# Recognizing the Face of RsfS: A Nanobody Case Study

## The target

The target was the ribosomal silencing factor RsfS, or possibly one domain of it, a protein that binds the large ribosomal subunit and hinders its joining with the small one. Every structure here, and every rise, fall or neutral effect, is a computed estimate rather than a measurement; whether any of these binders truly binds is unknown.

Target sequence: MQNEELVQLAVAALEDMKAKDITVIDVRGKTSVTDFMVIASGTSSRHVKSLADNVLEKVKEQGVRPIGSEGLDSGEWALLDLGDVVVHAMQVATRQFYDLERLWQGAEQSRAQHGGTQGYEPPDFDKE

The site combined greasy, aromatic and charged surfaces. Helical residues F97, Y98, L100, L103 and W104 offered broad nonpolar contact, and R102 added positive charge. Strand residues M37, W77, L79, V86 and H88 formed a second patch, with the acids E70 and D81 close by. Loop residues T31, V33, T34, E76 and D99 supplied polar and charged contacts around them.

## The starting binder

The binder was a nanobody, a single antibody domain that reads its target mainly through three loops, CDR1 to CDR3. Residues are numbered sequentially along each chain.

Starting binder sequence: QVQLVESGGGLVQPGGSLRLSCAASGSDFSSIIMGWYRQAPGKQRELVAHINTRGDARYADSVKGRFTISRDNAKNTVYLQMNSLKPEDTAVYYCNEDEFFRLVRTRLGLPTIDSWGQGTQVTVSS

Backbone model:
Amino acid sequence: MQNEELVQLAVAALEDMKAKDITVIDVRGKTSVTDFMVIASGTSSRHVKSLADNVLEKVKEQGVRPIGSEGLDSGEWALLDLGDVVVHAMQVATRQFYDLERLWQGAEQSRAQHGGTQGYEPPDFDKE
Amino acid sequence: QVQLVESGGGLVQPGGSLRLSCAASGSDFSSIIMGWYRQAPGKQRELVAHINTRGDARYADSVKGRFTISRDNAKNTVYLQMNSLKPEDTAVYYCNEDEFFRLVRTRLGLPTIDSWGQGTQVTVSS
Repeated sequence: MQNEELVQLAVAALEDMKAKDITVIDVRGKTSVTDFMVIASGTSSRHVKSLADNVLEKVKEQGVRPIGSEGLDSGEWALLDLGDVVVHAMQVATRQFYDLERLWQGAEQSRAQHGGTQGYEPPDFDKE
Repeated sequence: QVQLVESGGGLVQPGGSLRLSCAASGSDFSSIIMGWYRQAPGKQRELVAHINTRGDARYADSVKGRFTISRDNAKNTVYLQMNSLKPEDTAVYYCNEDEFFRLVRTRLGLPTIDSWGQGTQVTVSS
């Protein structure tokens, strides 16, 4: 499955369960171990669990085997390693605390520069 | 190689206070989300408090309002001020990188803190 298809599948599964503020971060120039991070917010531990469960269900239906998962039992932060894509479903306060978007500081994070964008900024798949 | 040294533990009576310190060599704490953990005999290690790179802190419910985590990036040191101590706080206390932050950084191929210090014993006993 192409990286773009896997990203879109994960985003669709998150949207299906009403995730908030879905953000896609292209990390291909930053690391070689994965290509994209997908970060989304849930409103409760139950909501975070349902987001993560639906992503897992949808990717498995398409023949993708998740490499691993963390945090599903707590529902504060679920991490899903899909290989080329890593998905983080997080409660809002937890997401603000960890601020994973700042790991790459500035270069690939243009959301604030564009001002009006809420939720996520999709990767530039068309450049390829 | 990261070496973590916890200090400041001791024996205190209920209601007392202690200040724990965590220092490291071989790693710059300023870019790392750090946490204090504790482990009582026969129990699993648990997160007590953690502090992000901006200085924002979160606490386990059992210590909220009594403990304060802080950091001094110039000294590469993280602290835990423990007030109103209870017998239930008796444990060995450890500092380390936040577990989930470490897992994310590991999956991105970034260097992480992957070892524990010896810890510092806190005993609250009447």

In the model, I33 of CDR1 and H50 of CDR2 lay against the target's F97 and Y98. N52 hydrogen-bonded to the backbone of F97, R54 formed a salt bridge with D99, and R58 formed one with E76. CDR3 covered the rest: F100 and F101 met the aromatic surface, R107 paired with E70 and D81, and L108 sat by M37 and W104 while its backbone hydrogen-bonded to T31. This design was the first baseline.

## I33→L + N52→I + G109→I

According to the structural model, I33→L + N52→I + G109→I sharply decreased binding to the target. In the baseline, I33 rested on the target's F97 and Y98, N52 bonded to the backbone of F97 and lay against its ring, and G109 made only slight contact with T31 and V33. The new side chains could not be placed reliably, so their contacts are unknown. One plausible factor is that isoleucine at 52 cannot make a side-chain hydrogen bond as asparagine did, but the three mutations were not separated. The baseline stayed as it was.

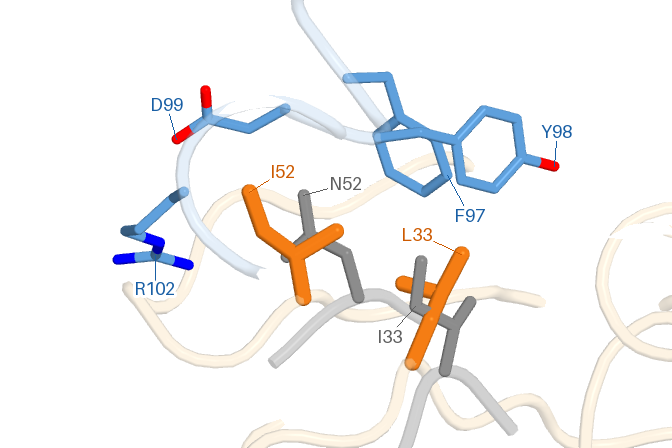
I33→L and N52→I in close-up near the target's F97, Y98, D99 and R102, with the old side chains gray, the new ones orange and the target's residues blue. Dashes in these pictures mark polar contacts in a single prediction; the text counts only contacts that most of the models share.

## H50→V + I51→W + F100→N

The H50→V + I51→W + F100→N candidate was predicted to lose affinity for the target. In CDR2, V50 kept the contact with the target's F97 but lost the one with Y98, while W51 touched F97 as lightly as I51 had. In CDR3, N100 still met W77 but no longer reached Y98. Other binder residues also lost ground: I33 left F97, V104 left H88, and R107 lost its salt bridge with E70, against one new contact between L108 and V27. Asparagine, smaller and more polar than phenylalanine, may have suited the aromatic surface less well, though the blame cannot be divided. The baseline did not change.

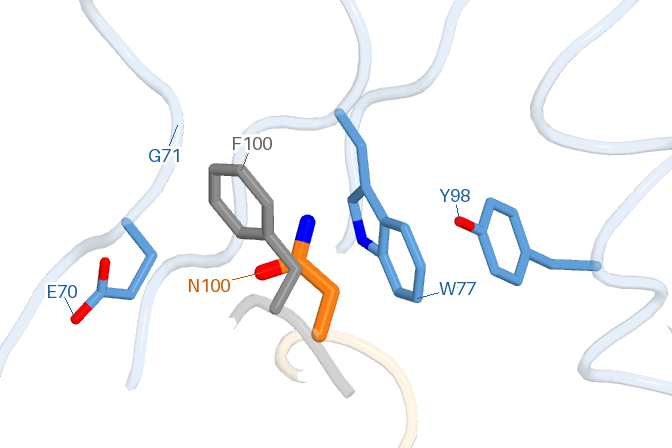
F100→N in close-up, with the target's E70, G71, W77 and Y98.

## L108→I

In comparison to the baseline, the binder carrying L108→I showed about the same predicted affinity for the target. L108, late in CDR3, hydrogen-bonded through its backbone to the target's T31 and rested its side chain on M37 and W104. I108 kept the backbone bond and the W104 contact but lost M37. Leucine and isoleucine are equal in size and both nonpolar, which probably explains the small effect. L108 remained in the baseline.

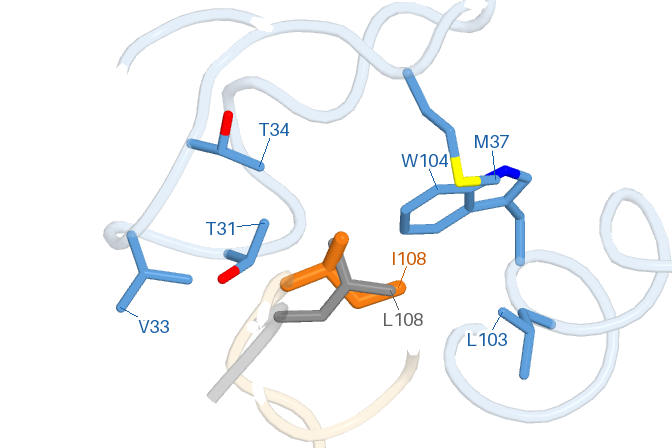
L108→I in close-up, with the target's T31, V33, T34, M37, L103 and W104.

## L108→H

Per the model, L108→H probably boosted affinity for the target. The position was the same, and the backbone bond to the target's T31 survived. H108 also kept its predecessor's contacts with M37 and W104 and added one with V86. Histidine is both aromatic and polar, so it may suit a pocket where nonpolar side chains sit beside threonine and histidine. H108 was carried forward into a new baseline.

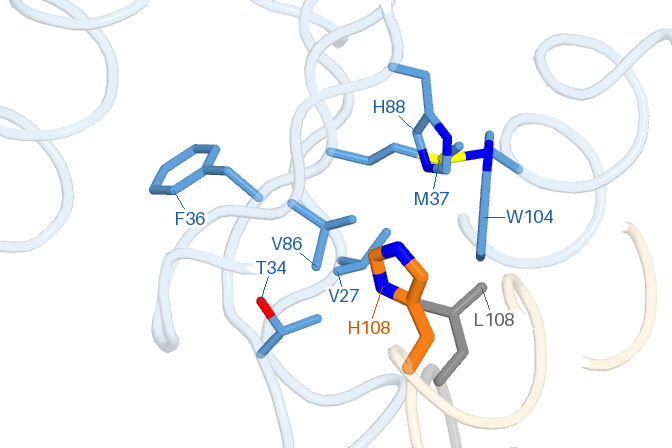
L108→H in close-up, with the target's V27, T34, F36, M37, V86, H88 and W104.

## R107→V

The outcome of R107→V was a predicted gain in binding to the target. R107, next to H108 in CDR3, had formed salt bridges with the target's E70 and D81 and lain along L79 and D81. V107 gave up both salt bridges, kept the contacts with L79 and D81, and gained V86. The contact list alone would not have settled this result. One inference is that nonpolar contact with V86 and L79 was worth more than charge pairs, which must shed water to form. V107 joined H108 in the new baseline.

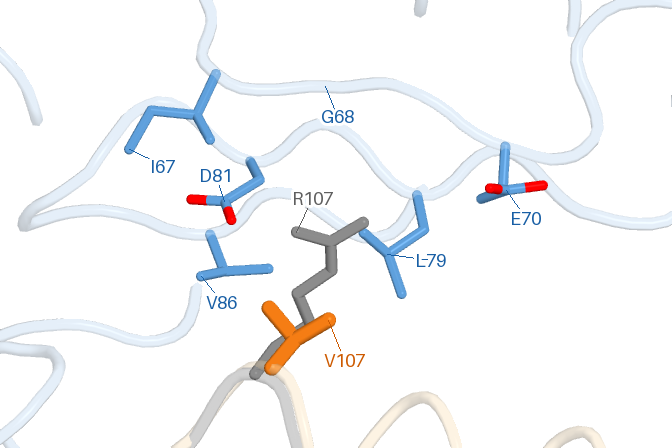
R107→V in close-up, with the target's I67, G68, E70, L79, D81 and V86.

## H108→L

The reading of H108→L, which restored the original residue beside V107, was probably a loss in affinity, as modelled. In this baseline, H108 hydrogen-bonded to the target's T34 and H88 and lay against M37, V86 and W104. L108 kept the backbone bond to T31 but, of the side-chain contacts, only the one with W104. Leucine's side chain cannot hydrogen-bond, which fits the decline. The baseline kept H108.

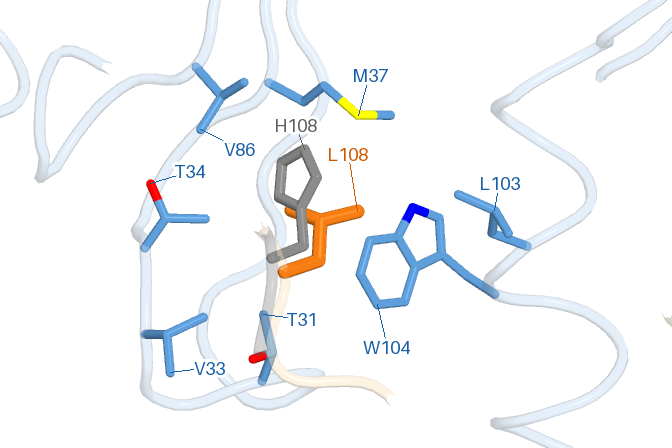
H108→L in close-up, with the target's T31, V33, T34, M37, V86, L103 and W104.

## T53→S

According to the structural model, T53→S left binding to the target essentially unaffected. T53, in CDR2, made only marginal contact with the target's R102, and S53 did the same, although the binder settled in a slightly different pose. Serine keeps threonine's hydroxyl and lacks only a methyl group, so a small effect is unsurprising. T53 stayed in the baseline.

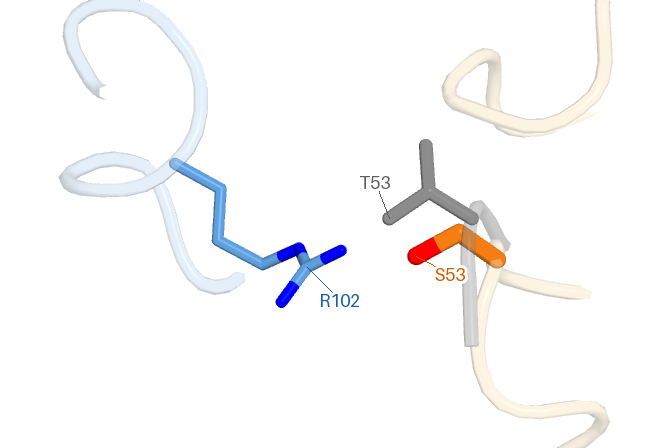
T53→S in close-up, with the target's R102.

## R54→Y + V104→I + L110→Y

The R54→Y + V104→I + L110→Y candidate was predicted to lose a great deal of affinity for the target. R54, in CDR2, had bonded to the backbone of the target's Q96 and formed a salt bridge with D99. Y54 replaced these with hydrogen bonds to D99 and R102 and contact with both. In CDR3, I104 kept H88 and L100 and added W77, while Y110 stayed against W104 as L110 had. The pose shifted: the binder's L103 exchanged L79 for W77, and V107 lost D81. Neutral tyrosine cannot replace arginine's salt bridge, but so many contacts survived that the size of the drop is not fully explained, nor can it be assigned to one mutation. The baseline was retained.

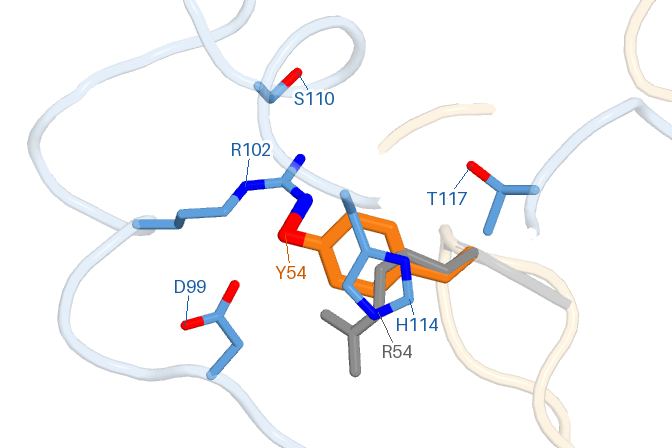
R54→Y in close-up, with the old binder laid onto the new pose and the target's D99, R102, S110, H114 and T117.

## G109→Y

In comparison to the baseline, the binder carrying G109→Y showed a loss of predicted affinity for the target. G109, in CDR3, had only brushed the target's T31 and V33. Y109 rested firmly on V33, yet the neighboring H108 lost its hydrogen bond to T34. A bulky ring where there had been no side chain may have disturbed that neighbor. G109 was kept.

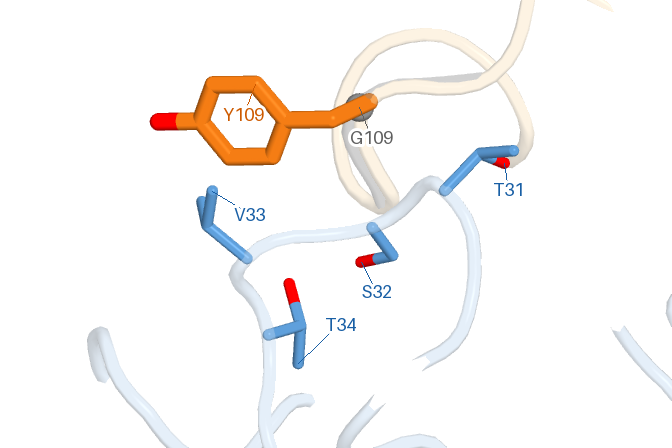
G109→Y in close-up, with the target's T31, S32, V33 and T34.

## I33→Y

Per the model, I33→Y probably lowered affinity for the target. I33, in CDR1, sat against the target's F97 and Y98. Y33 hydrogen-bonded to the backbone of Y98 and stayed against that residue, but lost F97. The larger, more polar side chain may have fitted this nonpolar spot less well, although the contacts alone do not show why the new bond failed to compensate. I33 remained in the baseline.

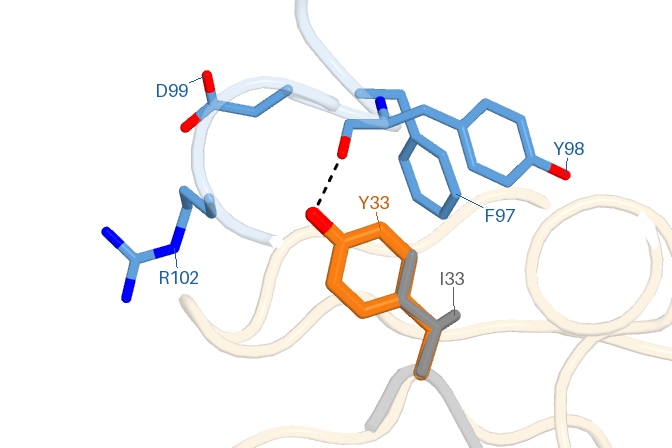
I33→Y in close-up, with the target's F97, Y98, D99 and R102.

## I33→D + N52→S + D56→K

The outcome of I33→D + N52→S + D56→K was a large predicted loss of binding to the target. D33 exchanged nonpolar contact with the target's F97 and Y98 for a salt bridge with R102. S52 lost both the bond to the F97 backbone and the contact with its side chain, retaining only a faint touch on R102. K56 stayed against F97, as D56 had. The pose moved, R54 lost its bond to the Q96 backbone, and D98 lost all its listed contact with Y98. A charged aspartate is a poor substitute for isoleucine against aromatic rings, which may have contributed, but the mutations were made together. None was kept.

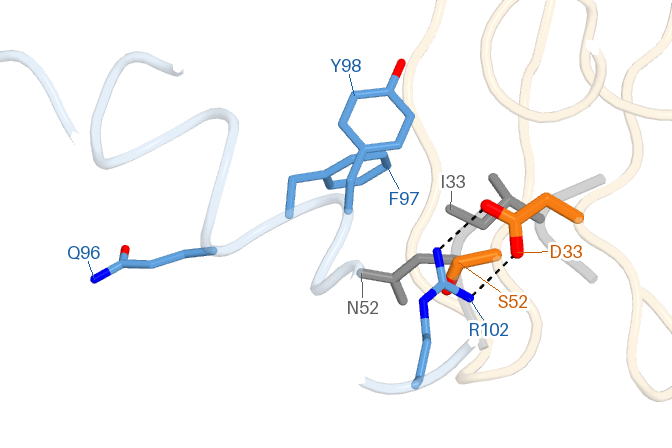
I33→D and N52→S in close-up, with the target's Q96, F97, Y98 and R102.

## G109→T

The reading of G109→T was probably a loss in affinity, again as modelled. T109 gained a hydrogen bond to the target's T31 and contact with V33, where G109 had offered little. Meanwhile the pose shifted and H108 lost its bond to T34. As with tyrosine, adding a side chain here may have cost the neighboring histidine more than it gained. The baseline still held G109.

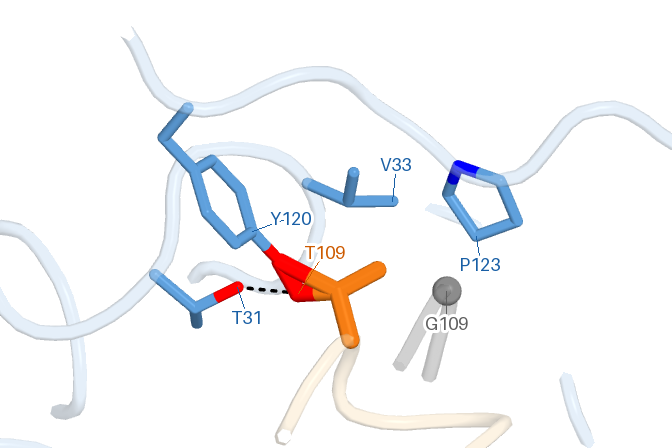
G109→T in close-up, with the target's T31, V33, Y120 and P123.

## A57→T + F100→K + F101→M

According to the structural model, A57→T + F100→K + F101→M increased binding to the target. T57, in CDR2, met the target's F97 as lightly as A57 had. In CDR3, K100 kept contact with W77 and Y98, and M101 held Y98 and L103 while adding L100. There were costs: V104 lost L100, V107 lost L79, and H108 lost its bond to H88. Methionine's long, flexible, nonpolar side chain may suit the surface around L100, but the gain belongs to the trio. All three mutations entered the new baseline, alongside V107 and H108.

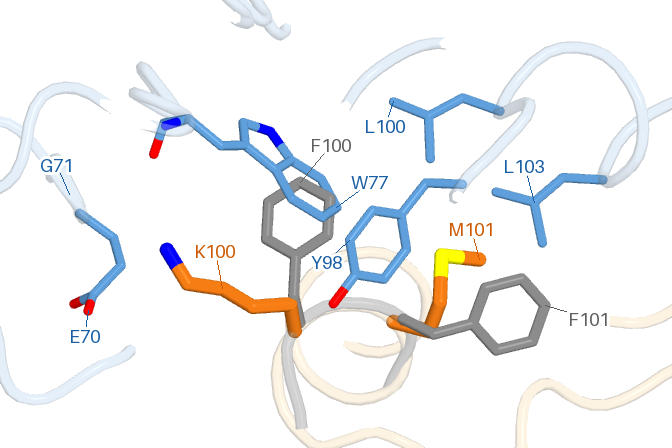
F100→K and F101→M in close-up, with the old binder laid onto the new pose and the target's E70, G71, W77, Y98, L100 and L103.

## K100→R + T106→S + H108→L

The K100→R + T106→S + H108→L candidate was predicted to lose much of its affinity for the target. R100 kept K100's contacts with the target's W77 and Y98, and position 106 had no steady contact before or after. The visible change was at 108, where leucine lost the hydrogen bond to T34 and the contacts with T34 and V86, keeping M37, W104 and the backbone bond to T31. Losing histidine's polar group is a likely contributor, since H108→L alone had also been unfavorable in an earlier baseline. The other two mutations may still have mattered. The baseline was unchanged.

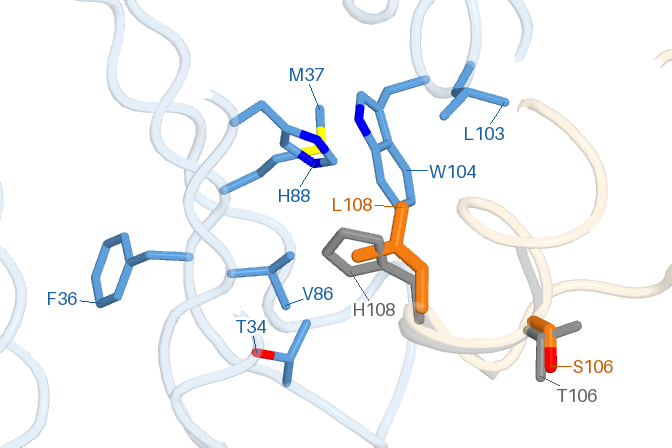
H108→L and T106→S in close-up, with the target's T34, F36, M37, V86, H88, L103 and W104.

## D56→G

In comparison to the baseline, the binder carrying D56→G showed no clear change in predicted affinity for the target. D56, in CDR2, had lain against the target's F97, and G56, with no side chain, only grazed it. R54 meanwhile gained a hydrogen bond to the F97 backbone and contact with D99 and R102, which may have offset the loss. D56 stayed in place.

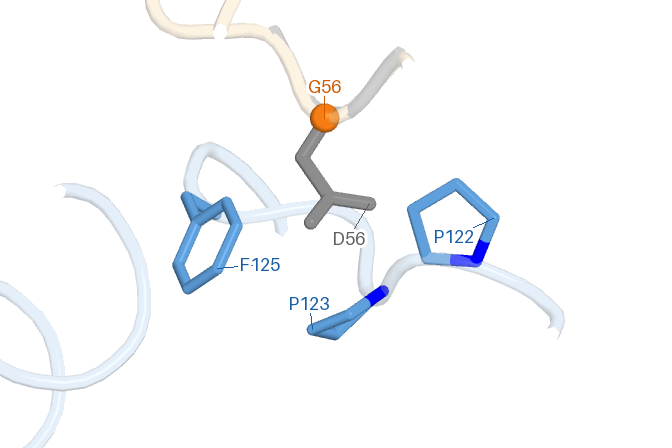
D56→G in close-up, with the old binder laid onto the new pose and the target's P122, P123 and F125.

## G109→M

Per the model, G109→M probably lowered affinity for the target. M109 gained nonpolar contact with the target's V33, where G109 had made only slight contact with T31 and V33. No loss elsewhere accounts for the decline; the bulk of the side chain may itself have been unwelcome. G109 was retained.

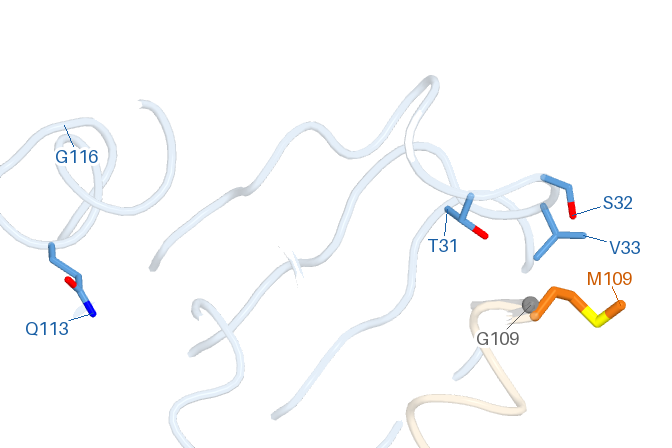
G109→M in close-up, with the target's T31, S32, V33, Q113 and G116.

## The best design

The last baseline was the best design overall, with a large predicted improvement over the starting binder. It carried A57→T, F100→K, F101→M, R107→V and L108→H.

Final binder sequence: QVQLVESGGGLVQPGGSLRLSCAASGSDFSSIIMGWYRQAPGKQRELVAHINTRGDTRYADSVKGRFTISRDNAKNTVYLQMNSLKPEDTAVYYCNEDEKMRLVRTVHGLPTIDSWGQGTQVTVSS

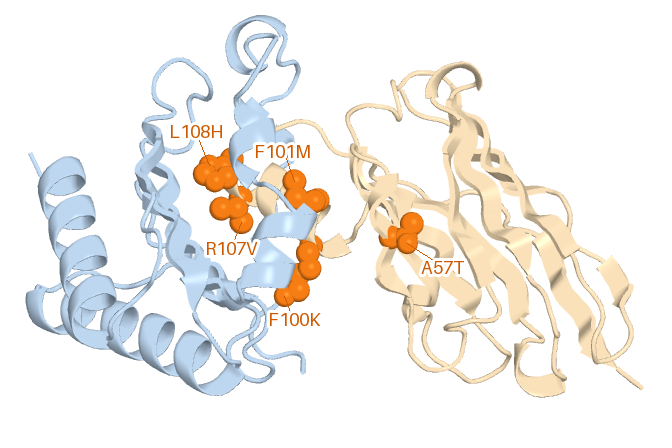
The whole final complex, with the target pale blue, the binder pale orange and the side chains that differ from the start shown as orange spheres.

## What this target wants from a binder

The clearest lesson concerns position 108, facing the target's T34, M37, V86 and W104. The predictions favor histidine, which combines nonpolar contact with hydrogen bonding; leucine was worse when tested alone, and isoleucine performed about like leucine. Next to it, valine at 107 was favored over arginine, so nearby acids do not guarantee that a positive charge will pay.

Position 109 favors glycine. Tyrosine, threonine and methionine each lowered predicted affinity alone, and isoleucine appeared in a losing group, even though several of them added contacts. More contact is not always better binding.

Against F97 and Y98, the predictions favor a compact nonpolar side chain at 33: isoleucine outperformed tyrosine, while leucine and aspartate appeared only in losing combinations. N52, which bonds to the F97 backbone, and R54, which pairs with D99, are best kept, though their replacements were never tested alone. R58, with its salt bridge to E76, and D98, bonded to Y98, also appear to support the interface but were not varied.

At 100 and 101, lysine and methionine are reasonable choices beside W77, Y98, L100 and L103, but their gain was shared with threonine at 57. Positions 53 and 56 tolerated serine and glycine respectively, so they seem less critical. Above all, the predictions advise against filling position 109, removing histidine from 108, or giving up the nonpolar contact at 33 for polarity or charge.